Side-chain swaps in a minibinder against a putative Pseudomonadota toxin

Our target was a putative toxin from Pseudomonadota: MNRQNGIEFEKQVVAAFEHVGGVKNNIPVTVSVNGISVTTIPDMWGKSVGGMLEVKNVQSLSMSDQLRAQILHAKETGQPLNLVVSPRTSNVSRMLQQEIRETGGNVYRYNPSSNELTNF

The starting binder had 67 residues: METLEEFDKRIEEVKKAIKSPKLKKRYKKFFKEYEKLKKEGKLPVLQAALIILAGMGLYKIKRAIKQ

The site ran from a target helix bearing F17, H19 and V20, across strands carrying N82, Y108, Y110 and L117, to loops around V49 and P80. The binder laid its third helix along this largely hydrophobic surface, with its second helix alongside. All the structures and outcomes here were computed, and none was tested in the laboratory. Each trial made two swaps in the best binder so far, which we'll call the reference.

1. Here's what E13K with G41N did: it sharply lowered predicted affinity. Neither binder position, one in the first helix and one in a loop, had steadily touched the target. The variant could not be placed reliably, and the old contacts didn't explain why.

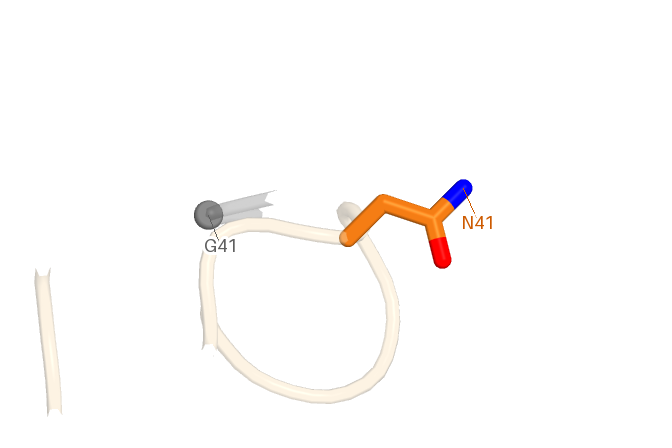
G41N overlaid on the reference pose, with the old side chain gray and the new one orange; target residues, otherwise blue, are too distant to appear. These views use one predicted model apiece and draw its polar contacts as dashes; the text counts only contacts that most of the models share.

2. Y27V with K60L registered a steep fall in predicted affinity. Both original residues had rested against target V49, and the lysine had hydrogen-bonded to its backbone. No dependable pose emerged. Losing the ring's reach or the lysine's bond may have loosened this edge.

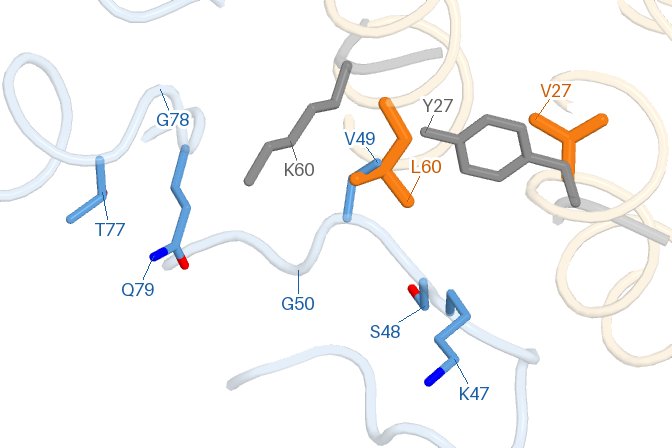
K60L and Y27V overlaid on the reference pose, near target S48, V49 and Q79.

3. Carrying I52V and M56L, the modelled complex appeared far less stable than the reference. In the third helix, I52 had met target F17, Y108 and L117, while M56 had reached target G51, P80 and N82. Shorter side chains might have underfilled this central patch, though the new arrangement was uncertain.

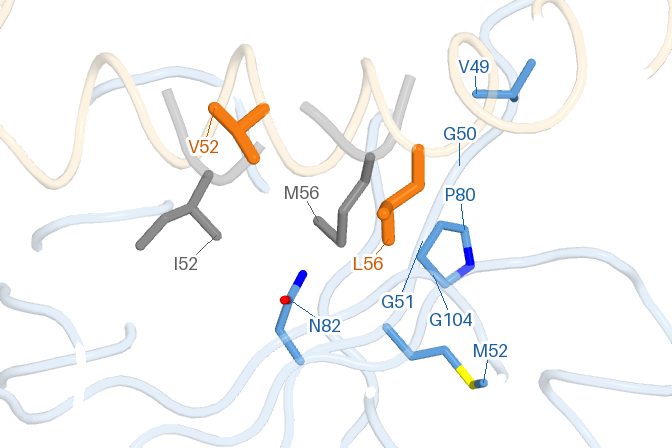
M56L and I52V overlaid on the reference pose, near target G51, P80 and N82.

4. Predicted binding after M1L and M56I was weaker. The binder's first methionine had lain against target Y108 and T118, and the other beside target P80. With no trustworthy pose, we could only suspect that branched side chains fitted less well than flexible methionine in one or both places.

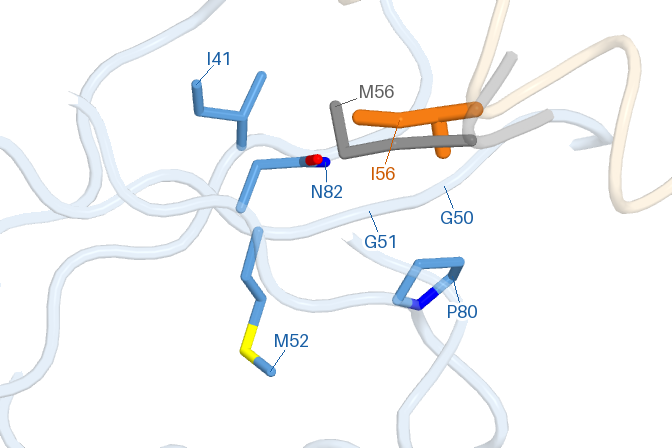
M56I beside target G51, M52, P80 and N82.

5. Now, when it came to F30K and K60Y, predicted binding got much worse. Binder F30, in the second helix, had leaned on target W45 and shared a backbone hydrogen bond with it. One swap put a charge in place of that ring, and the other removed the amine bonded to target V49. Either might explain why the variant found no clear placement.

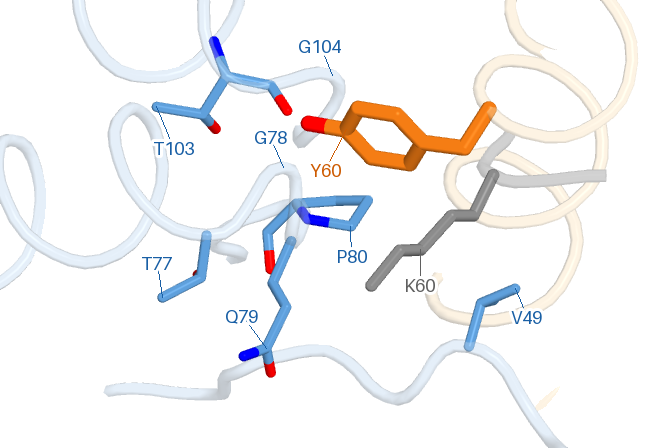
K60Y overlaid on the reference pose, near target V49, Q79 and P80.

6. Here's what L53I with K60V did: it raised predicted affinity. Binder L53 had touched target F17 and V20, and isoleucine kept the first contact. V60 gave up the hydrogen bond but stayed against target V49 and added Q79, while binder R63 gained target G78. So that bond was dispensable here, perhaps offset by broader packing against the loops. Both swaps entered the reference.

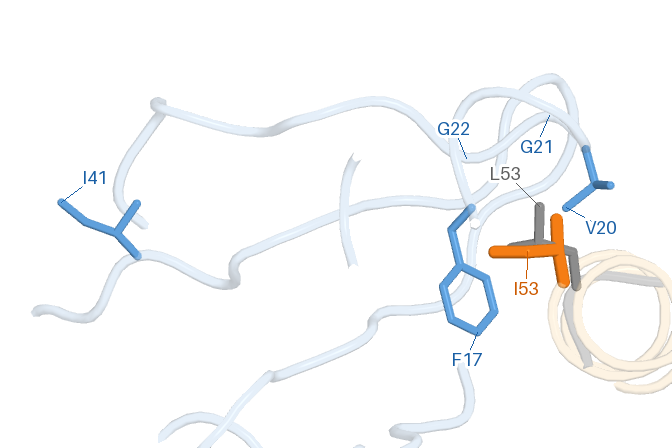
L53I beside target F17, V20, G21 and G22.

7. V45Y with Y59L sent computed affinity well down. At opposite ends of the third helix, V45 had fitted against target Y110 and N115, and Y59 had covered target P80, T103 and G104. The pose was unresolved, but crowding at one end or losing an aromatic ring against proline at the other were plausible causes.

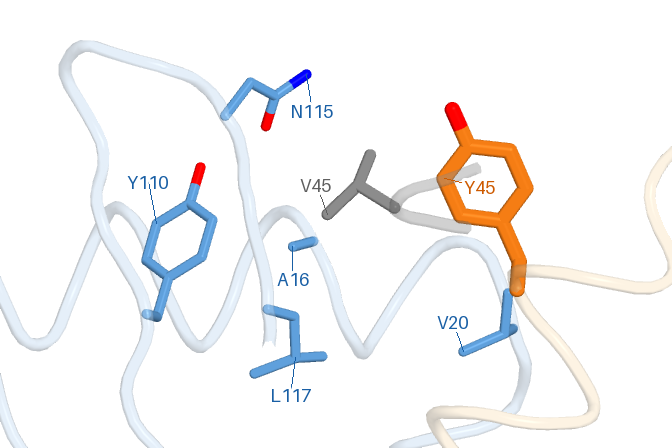
V45Y overlaid on the reference pose, near target Y110, N115 and L117.

8. With L37F and A49E, the predicted complex looked much less stable than the reference. Binder L37 had contacted target V20, and the small A49 had sat against target F17. Burying a carboxylate against a phenyl ring is costly, which made glutamate the likelier culprit, although there was no reliable pose and the bulkier F37 could have contributed.

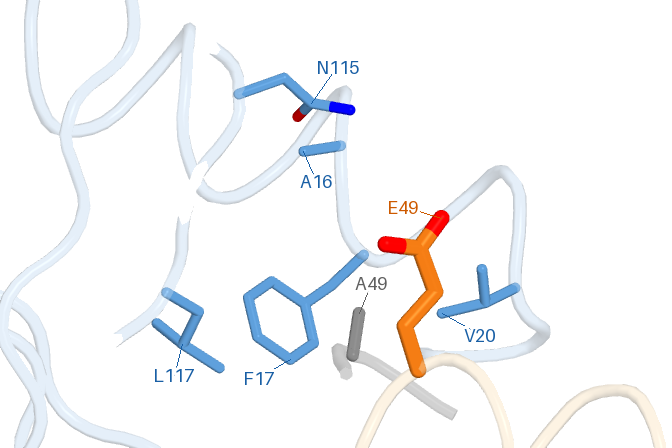
A49E beside target A16, F17, V20 and L117.

9. Binding after M1G and L50H was predicted to be far weaker. Glycine removed the side chain that had met target Y108 and T118, and histidine put a polar ring where leucine had met target V20. Both probably cost hydrophobic contact, though the variant's position remained unclear.

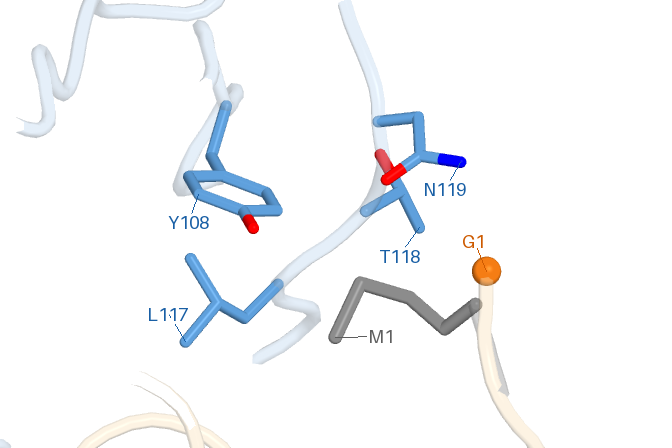
M1G overlaid on the reference pose, near target Y108 and T118.

10. As for K29E and Y59G, modelled binding got far worse. Binder K29 had no lasting contact in the reference, whereas Y59 had spread over target P80, T103 and G104. No convincing pose remained. Suspicion fell mainly on glycine, which removed that ring and tends to destabilize helices.

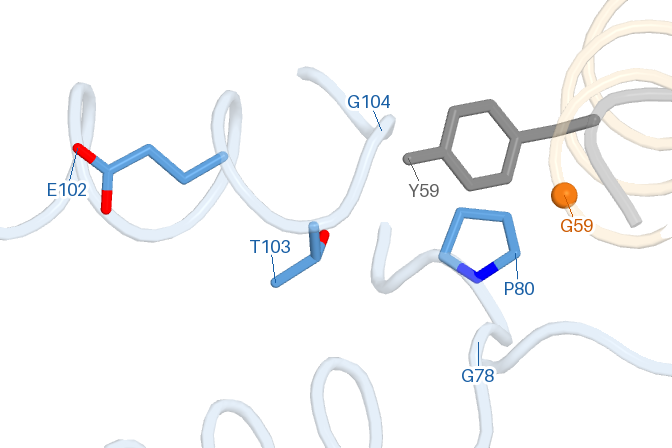
Y59G overlaid on the reference pose, near target P80, T103 and G104.

11. What G41N and A54F did was raise predicted affinity. Neither position had held a steady contact in the reference. Now N41 reached from its loop to target H19 and V20, hydrogen-bonding to the H19 backbone, while F54 only grazed target V20. Binder V45 gained target E116, and binder L46 traded target V20 for A16. The new bond offered an attractive explanation, though it wasn't isolated. G41N had also appeared in the first trial, so that loss probably reflected E13K or the earlier background. Both swaps were carried forward.

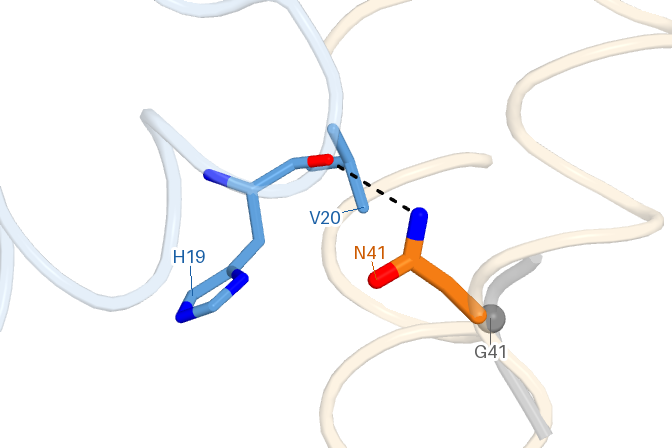
G41N beside target H19 and V20.

12. V45K with R63K registered a large drop in predicted affinity. Valine had touched target Y110, N115 and E116, but K45 kept only N115. K63 scarcely reached target G78, where arginine had rested. Binder M1 also lost target T118, and binder V60 lost target V49. The interface seemed to loosen at both ends.

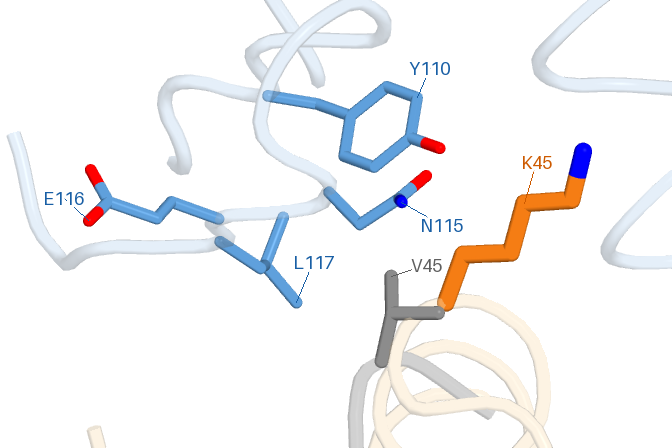
V45K beside target Y110, N115 and E116.

13. Carrying F54N and R63L, the computed complex appeared far less stable than the reference. F54 had merely brushed target V20, and R63 had lain against target G78. The variant had no credible pose, and those modest contacts didn't account for so large a loss.

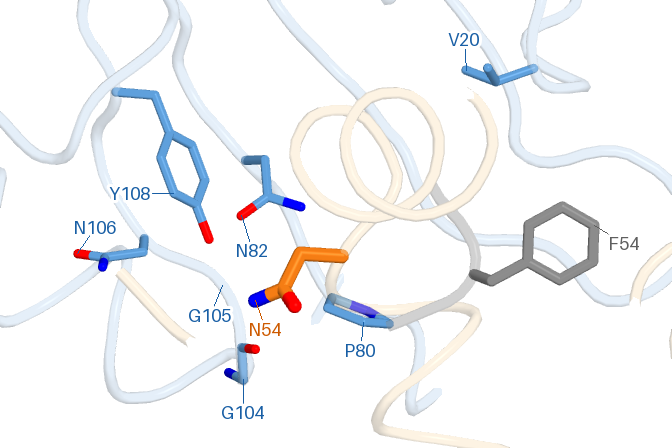
F54N overlaid on the reference pose, with target V20, P80, N82 and Y108.

14. Modelled binding after L50I and I53F was much weaker. I50 still met target V20. F53 kept the contacts that isoleucine had by then, target F17, G21 and G22, and added target M44 and L53. However, binder N41 lost its bond to target H19 and its contact with V20, and binder V45 lost target E116. The larger ring may have gained local contact by nudging the rest of the binder out of position.

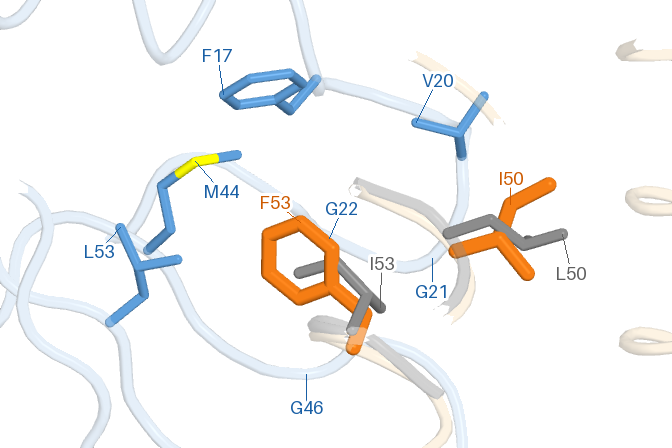
I53F and L50I among target F17, V20, M44 and L53.

15. When it came to M1T and V45N, predicted binding got far worse. T1 left target Y108 and T118 and only skimmed N119. N45 held target N115 but lost Y110 and E116, just as lysine had. Polar side chains seemed poor partners for the two target tyrosines.

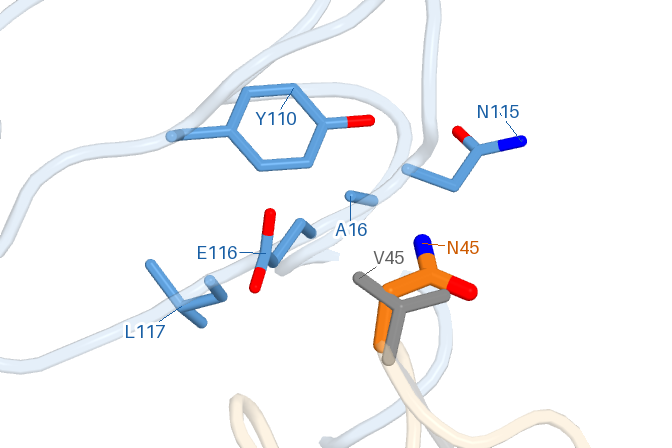
V45N beside target Y110, N115 and E116.

16. Here's what K29E with F54M did: it raised predicted affinity. E29 lightly touched target S48, where lysine had made no steady contact, and M54 grazed target V20 much as phenylalanine had. Binder I53 gained target V20, perhaps reflecting a closer fit, but the contacts explained little else. Both swaps were kept, and the tolerance of K29E here pointed further toward Y59G as the trouble in trial 10.

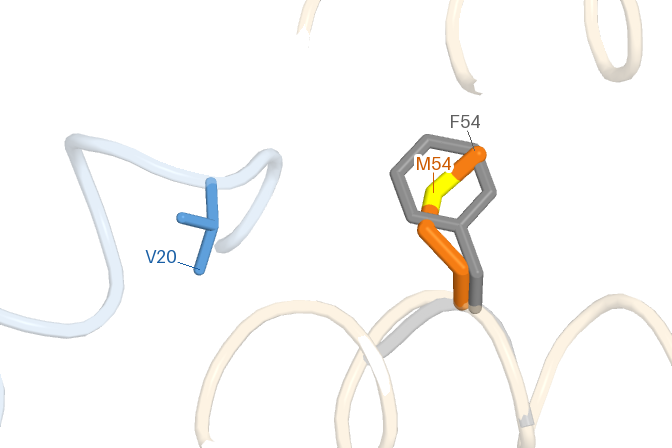
F54M beside target V20.

The best design came from trial 16 and was predicted to bind far better than the start. It carried K29E, G41N, L53I, A54M and K60V: METLEEFDKRIEEVKKAIKSPKLKKRYKEFFKEYEKLKKENKLPVLQAALIIIMGMGLYVIKRAIKQ

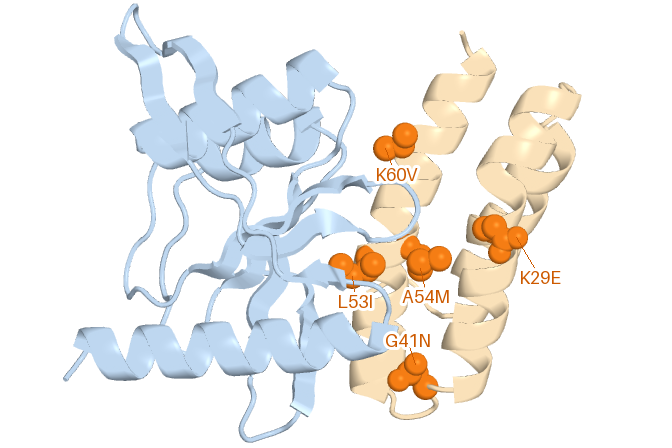
The final complex, with the target pale blue, the binder pale orange and the side chains that differ from the start as orange spheres.

So what did this target want? The predictions favored a hydrophobic third helix with closely fitted side chains. At its centre, binder A49, I52 and I53 covered target F17, L50 met target V20, and a flexible M56 reached target G51, M52, P80 and N82. At one end they favored compact V45 against target Y110, with binder M1 on target Y108. At the other they favored aromatic Y59 on target P80, V60 by target V49 and Q79, and long R63 on target G78. Binder N41 supplied a hydrogen bond to the target H19 backbone, while position 54 accepted nonpolar side chains with little direct contact.

Because the swaps came in pairs, the cautions remained inferences. The predictions disfavored charged or polar residues at binder positions 45, 49 and 50, large rings at 45 and 53, shorter side chains at 1, 52 and 56, and removal of the ring at 59.